Fitting a nanobody to a barnacle lectin

A protein surface that mixes oily side chains with polar groups poses two problems at once. A binder has to shield the oily parts from water, while replacing the hydrogen bonds that any buried polar group gives up. Here that surface belongs to a BRA-3-like lectin from the goose barnacle Pollicipes pollicipes, and the binder is a nanobody, whose framework carries three loops called CDR1, CDR2 and CDR3.

Target sequence: MVWVASLLACLALPLATADAPTCPPGWTLLPTVGAGVVIGTCYYESDYESNWVSAKRTCEQFVHPEDPTIKGALASVHSLYENAFIFDNVTNSRNAWLGLNQRQNVGDWVWDDDTRVNFEFWLAGYPKADDGLDCVSQASPLQSRCGEWVNADCTTNVHFACEMAAKTA

Starting nanobody: EVQLVESGGGLVQAGGSLRLSCAASGSISDEQPVGWYRQAPGKQRVVVASIFPGGILFYSNSVKGRFTISRDNAKNTVYLQMNSLKPEDTAVYYCWLFDDDHGFYWGQGTQVTVSS

Predicted structure:
Amino acid sequence: MVWVASLLACLALPLATADAPTCPPGWTLLPTVGAGVVIGTCYYESDYESNWVSAKRTCEQFVHPEDPTIKGALASVHSLYENAFIFDNVTNSRNAWLGLNQRQNVGDWVWDDDTRVNFEFWLAGYPKADDGLDCVSQASPLQSRCGEWVNADCTTNVHFACEMAAKTA
Amino acid sequence: EVQLVESGGGLVQAGGSLRLSCAASGSISDEQPVGWYRQAPGKQRVVVASIFPGGILFYSNSVKGRFTISRDNAKNTVYLQMNSLKPEDTAVYYCWLFDDDHGFYWGQGTQVTVSS
């Protein structure tokens, strides 16, 4: 019975001191909360412009150096918090590809990492219905105010944002 | 609209302590994430500590055990208690608050310099 009291004391202390999630060198951590615990997403912005398909391929080649099962993808966005962080702190408000696309089926917007589309932040008047505008970027201040999204021709060269899960301790 | 003003920075010897304050010009609530970032010269802004809704705390590994974030909503103020300071803690420290309607609010920054 003595051991039960010791376990309760230990549980109170570790909750305040758990190790933070980590990102690869050169990637930026966004801590978030999932199910009452801190989790994280790591972001990377390209130092060059690319079309969407090449950007996707580049992001997918990244691997977390501390856990090779964690791989990169073009960024998916699931809240205003994530969108604003990317705009302000990752891309420095440059026009940048996100993983949102309708390349498989026009009218069916999907994240390239297969996460659920549960948040949208389109610029007013977007998405455009025109042919061939099948990839989505977070628009720069030349076009948007808060990193709203626009669809564009996937062959357009812009910067791009990659993501991967942060490694938990 | 909210403005954030940091204070309490300065020069301190290694091993010393400082307390940073971040005064908000409007009401802040427990539903708004708040925190501190820091930026050393020539480097990207990096996370230091955050308070999320529900009182959930985050500390980066480099500061955990040495720094304590707290908030006082009645005073519209966020605090960062920094103990056992090291030269690598030298940076401009920025307070931030996130709002669902506006996005991030950032303070102007306060310089912390830790001499050996």
């Amino acid at each position: 019975m003595v051991w039960v009291a010791s376990l309760l004391a230990c549980l109170a202390l570790p909750l305040a001191t758990a190790d933070a999630p980590t990102c690869p060198p050169g990637w930026t951590l966004l801590p978030t909360v999932g199910a009452g615990v801190v989790i994280g997403t790591c972001y990377y912005e390209s130092d060059y412009e690319s079309n969407w398909v090449s950007a996707k391929r580049t992001c997918e080649q990244f691997v977390h150096p501390e856990d090779p099962t964690i791989k990169g993808a073009l960024a998916s966005v699931h809240s205003l918090y994530e969108n604003a962080f990317i705009f302000d702190n990752v891309t420095n408000s440059r026009n940048a590809w996100l993983g949102l696309n309708q390349r498989q089926n026009v009218g069916d917007w999907v994240w390239d990492d297969d996460t659920r589309v549960n948040f949208e932040f389109w610029l007013a008047g977007y998405p455009k219905a025109d042919d061939g505008l099948d990839c989505v970027s977070q628009a720069s201040p030349l076009q948007s105010r808060c990193g709203e999204w626009v669809n564009a021709d996937c062959t357009t060269n812009v910067h791009f944002a990659c993501e991967m899960a942060a490694k938990t301790a | 609209e909210v403005q954030l003003v940091e204070s309490g920075g300065g020069l301190v010897q290694a091993g010393g302590s400082l307390r940073l304050s971040c005064a908000a010009s409007g009401s802040i609530s427990d539903e708004q994430p708040v925190g501190w970032y820091r930026q050393a010269p020539g480097k990207q802004r990096v996370v230091v500590a955050s308070i999320f809704p529900g009182g959930i705390l985050f500390y980066s590994n480099s500061v955990k055990g040495r720094f304590t974030i707290s908030r006082d909503n009645a005073k519209n103020t966020v605090y960062l208690q920094m103990n056992s300071l090291k030269p690598e803690d030298t940076a401009v420290y920025y307070c931030w608050l996130f709002d669902d309607d506006h996005g991030f609010y950032w303070g102007q920054g306060t310089q912390v310099t830790v001499s050996s």

Residues are numbered sequentially along each chain, with no antibody numbering scheme. However plausible they look, all structures and binding effects here are computed, not measured.

The first candidate is D30S/I56A/F98H. The binder's D30 has no steady partner, its I56 rests on target V33 and G36, and its F98 lies against target L80 and Y81. Once these mutations are made, the predicted interaction is greatly weakened. No reliable pose emerges, perhaps because two hydrophobic contacts are disturbed together.

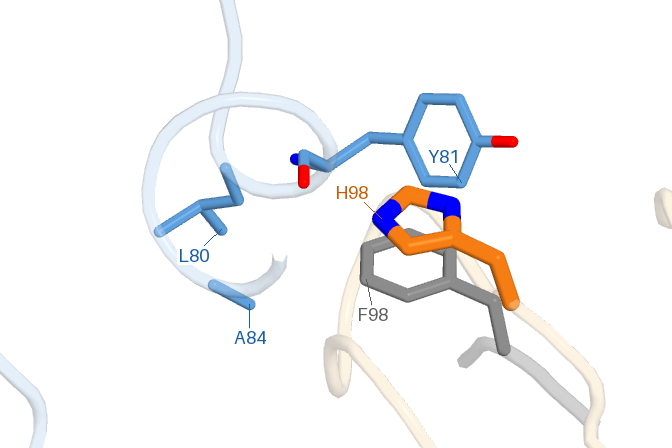
F98H beside target L80, Y81 and A84, with the old side chain gray, the new one orange and target residues blue. The close-ups each come from a single predicted structure, whose polar contacts are dashed; a bond that most other predictions lack is treated as absent in the text.

L57I/Y59H/F98Y changes the same F98, plus two residues that only graze target V38 and A20. The predicted outcome is a loss of affinity. The new tyrosine hydrogen-bonds to the backbone of target L80 and Y81 and packs against A84 in place of L80, while binder F58 leaves target L29. The new bonds may not repay the lost packing.

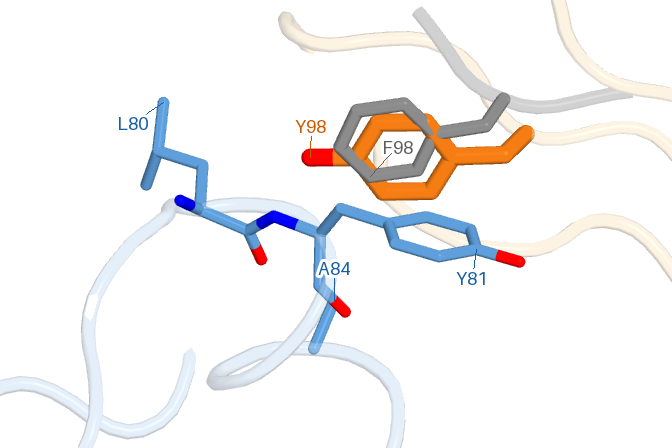
F98Y with target L80, Y81 and A84.

F52V/I56S/F58A alters CDR2, where I56 is flanked by F52, covering target P31, T32 and V33, and F58, covering target A20, L29, P31 and V38. According to the prediction, this binder is far worse at holding the target. It finds no convincing pose, probably because so much nonpolar surface is gone.

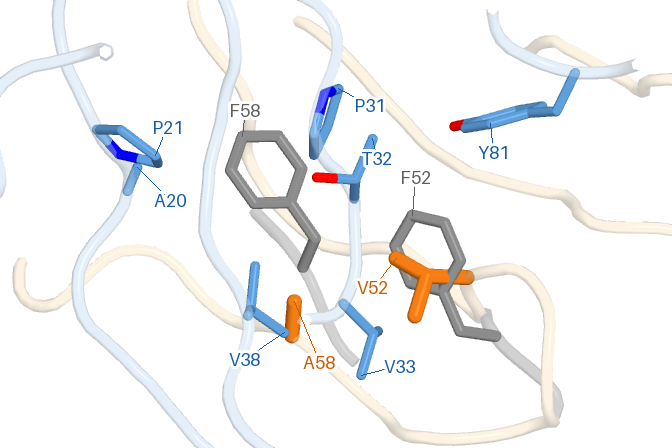
F58A and F52V near target A20, P31, T32, V33 and V38.

Q32N/F98P, also made from the starting design, replaces a glutamine with no stable contact and the ring on target L80 and Y81. Modeling suggests that the binder gains affinity, making this the best design so far. Neither new residue holds a steady contact, but binder P33, F52 and W96 now meet target Y81. The interface may be settling differently around that tyrosine, though the effects of the two mutations cannot be separated.

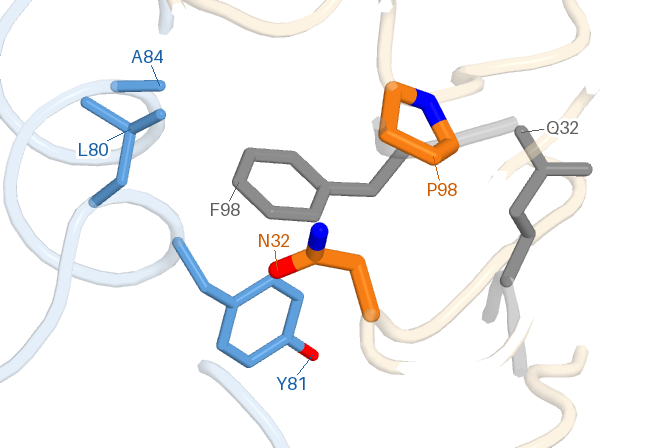
F98P and Q32N with target L80, Y81 and A84.

On this new background comes P33S/F52P/L57F. Binder P33 and F52 share target Y81, F52 also covers target P31 through V33, and L57 brushes target V38. With these mutations, the modeled interaction is badly undermined. No dependable pose remains. Proline at 52 removes a ring and could distort CDR2, but the other changes may contribute.

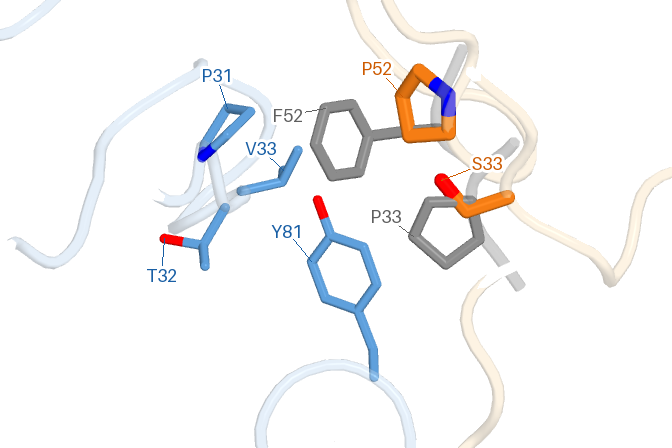
F52P and P33S, laid onto the earlier design's pose, with target P31, T32, V33 and Y81.

I56S/F58Y/F104A changes the CDR2 residues on target V33 and P31, along with a CDR3 ring on target Y81 and A84. The prediction is a large loss of affinity. The binder cannot be placed with confidence, plausibly because both hydrophobic patches lose cover.

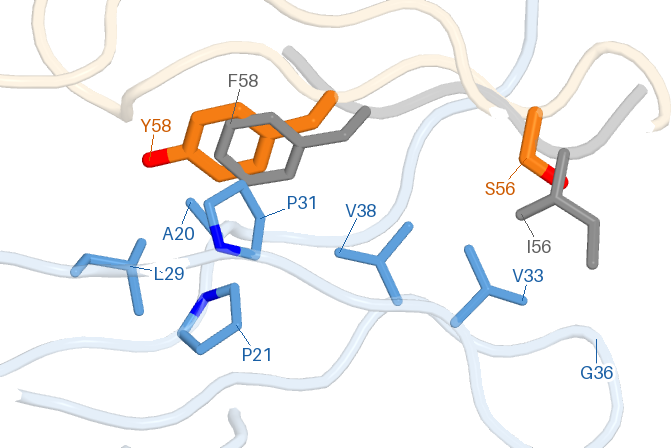
F58Y and I56S among target A20, L29, P31, V33, G36 and V38.

W96L replaces a CDR3 tryptophan spanning target Y81, A84 and F85. The binder is predicted to hold the target about as well as before, and the mutation is not kept. Leucine reaches only Y81. Elsewhere, binder N32 picks up target Y81 and binder F104 picks up F85, while binder F52 leaves Y81 and W106 loses a hydrogen bond to target D88. These shifts seem to cancel, suggesting that the large ring is dispensable.

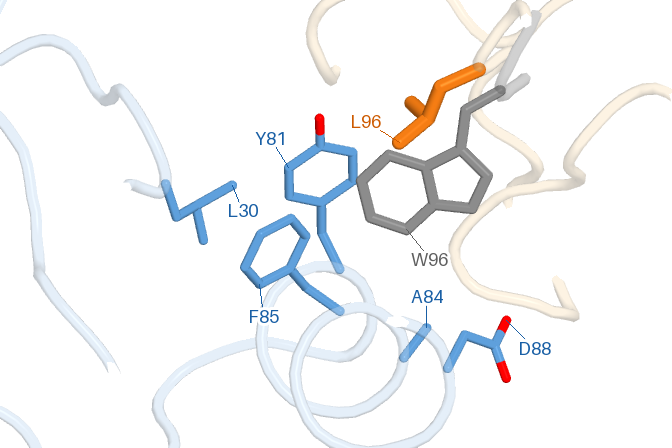
W96L with target L30, Y81, A84, F85 and D88.

E31D/W96M/P98F changes that tryptophan again, together with two residues lacking steady partners. In the model, the binder gains affinity, and this becomes the best design so far. The restored F98 covers target L80 and Y81, M96 only skims Y81, and F104 gains target F85, although W106 stops packing against target D88. A flexible methionine may give nearby rings room to settle, but no one mutation can take the credit.

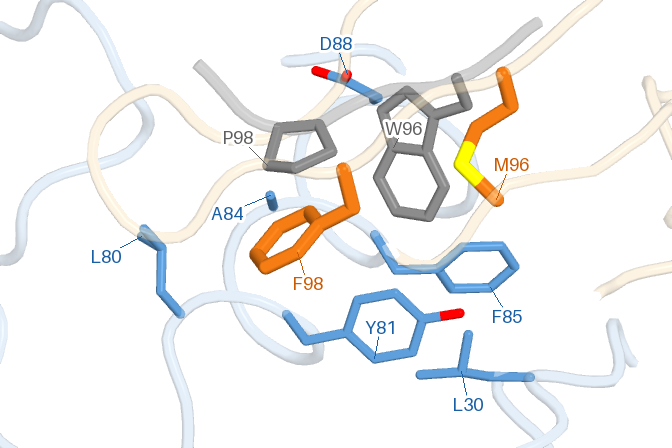
W96M and P98F near target L80, Y81, A84, F85 and D88.

D30S/M96W replaces an aspartate with no lasting contact and the methionine skimming target Y81. Once it is made, the predicted interaction is much weaker. S30 finds no steady partner, and tryptophan hardly reaches Y81. Binder Q44 gains target G26, while binder R45 loses a backbone hydrogen bond to target N89. These modest shifts do not explain so large a drop.

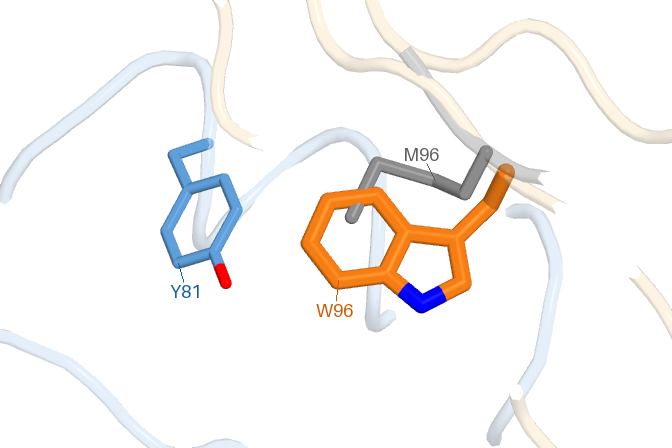
M96W beside target Y81.

L57F/Y59R/F98R changes the residues grazing target V38 and A20, and the ring on target L80 and Y81. The computed outcome is a steep loss of affinity. There is no trustworthy pose to inspect, but a charged arginine is probably a poor match for that nonpolar patch.

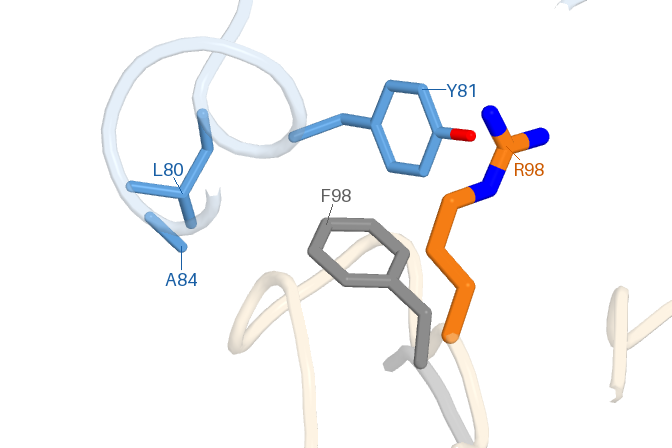
F98R with target L80, Y81 and A84.

F58L swaps only the ring lying across target A20, L29, P31 and V38. According to the prediction, it makes the binder much worse at holding the target. Leucine keeps the other partners but misses L29, and binder F52 slips off target T32 and Y81. Being hydrophobic is apparently not enough here, and the reach and flat face of phenylalanine seem to matter.

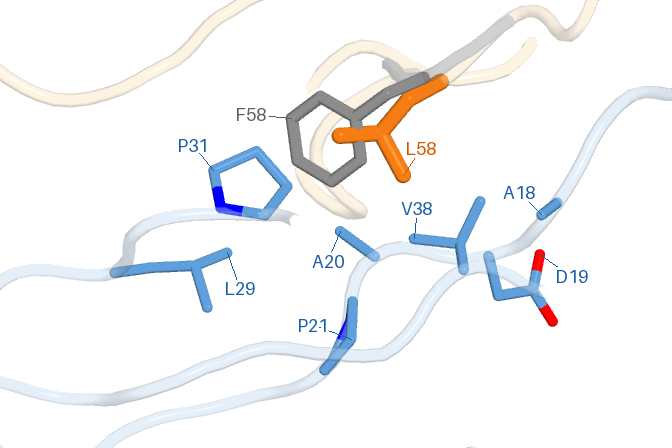
F58L among target A20, L29, P31 and V38.

In D31E/P53S/M96W, the first two positions have no steady partners, and M96 lightly touches target Y81. Modeling suggests a large fall in affinity. Contacts at the mutated positions hardly change. Binder Y37 and V47 gain target L29, but R45 loses its backbone bond to target N89, and F52 leaves target T32 and Y81. Both M96W candidates fare badly, hinting that bulk at 96 shifts the pose in this background, though neither tests it alone.

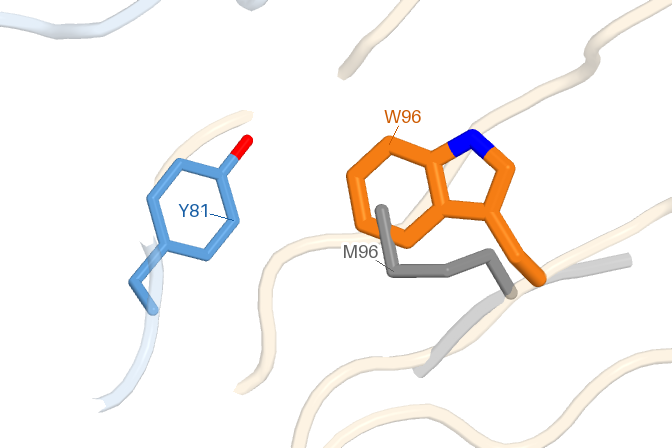
M96W with target Y81.

P33L replaces a CDR1 proline that now only just reaches target Y81. With this mutation, the predicted interaction is strengthened, and it is carried forward as the best design so far. Leucine packs against Y81 as binder F52 lets go of it. The longer nonpolar side chain probably covers the tyrosine better.

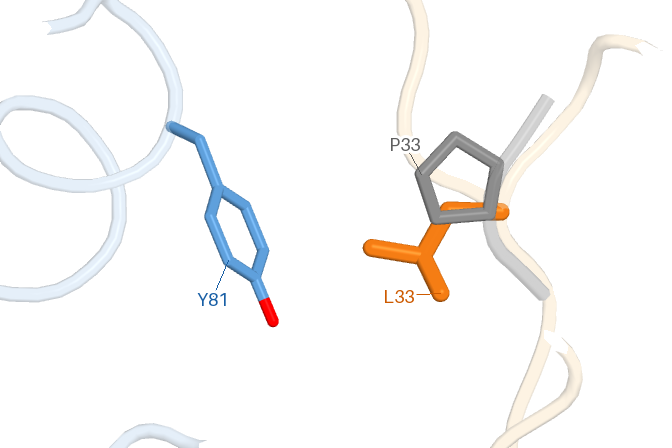
P33L beside target Y81.

L33I/V34I/P53S changes that leucine on target Y81 and two residues without steady contacts. The predicted outcome is lower affinity. Isoleucine still meets Y81 and binder F52 returns to it, but binder R45 loses its backbone bond to target N89. The altered shapes may nudge the pose, though the responsible mutation is unclear.

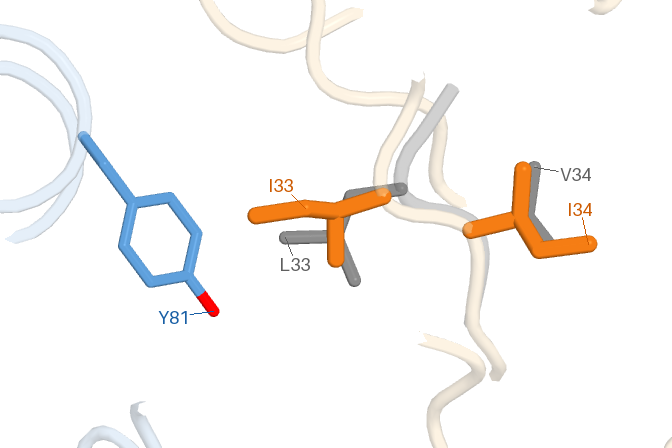
L33I and V34I with target Y81.

F52L/F98Y/D100S changes the ring on target P31 through V33, the ring on target L80 and Y81, and an aspartate brushing L80. The binder is predicted to hold the target far less well. L52 keeps its partners and adds target V38, and S100 stays marginal. Y98 hydrogen-bonds to the backbone of target Y81 but gives up L80, as it did before. Binder K64 also loses a salt bridge to target D19, and W106 its hydrogen bond to target D88. Together, these losses probably outweigh the gains.

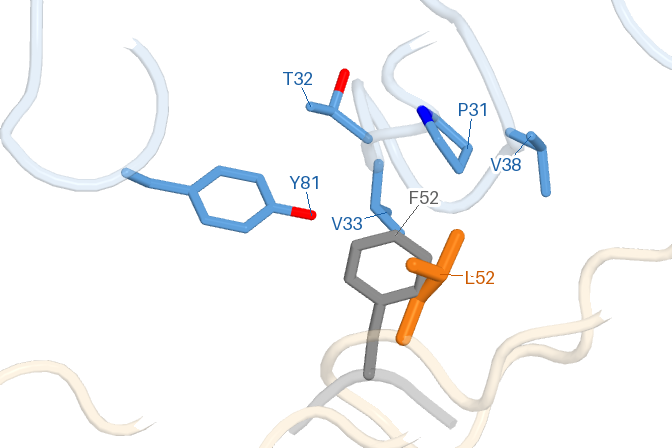
F52L with target P31, T32, V33, V38 and Y81.

The best design overall is the one reached with P33L. It differs from the start by E31D/Q32N/P33L/W96M, has a confidently modeled interface, and is predicted to bind far better.

Final nanobody: EVQLVESGGGLVQAGGSLRLSCAASGSISDDNLVGWYRQAPGKQRVVVASIFPGGILFYSNSVKGRFTISRDNAKNTVYLQMNSLKPEDTAVYYCMLFDDDHGFYWGQGTQVTVSS

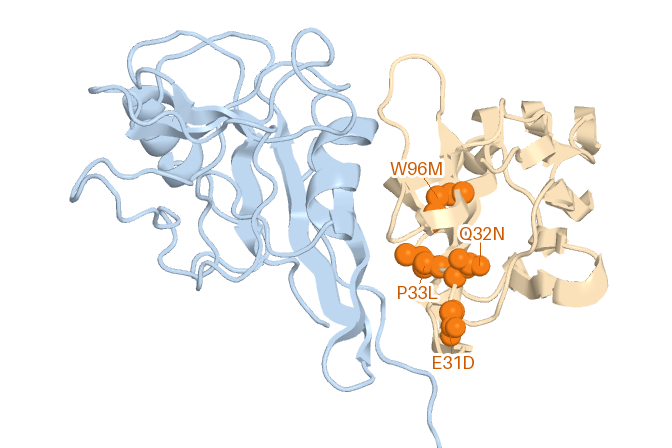
The final complex, with the target pale blue, the binder pale orange and side chains that differ from the start as orange spheres.

The predictions favor a binder that covers two hydrophobic patches. Around target L29, P31, V33 and V38, they favor binder F52, I56 and F58, supported by V47, with the clearest case for an aromatic ring at 58. On the target helix bearing L80, Y81, A84 and F85, they favor rings at binder 37 and 104 and a leucine at 33. Phenylalanine at 98 does well alongside methionine at 96, although proline at 98 also appears in an improved design.

Polar framework contacts complete the modeled interface: binder Q44 with target T28, R45 with N89, N61 with the A20 backbone, K64 with D19, and W106 with D88. The predictions favor keeping these intact. They argue against shrinking the CDR2 side chains and, less certainly because the mutations came in groups, against polar or charged residues at 98 and a return to tryptophan at 96 beside F98.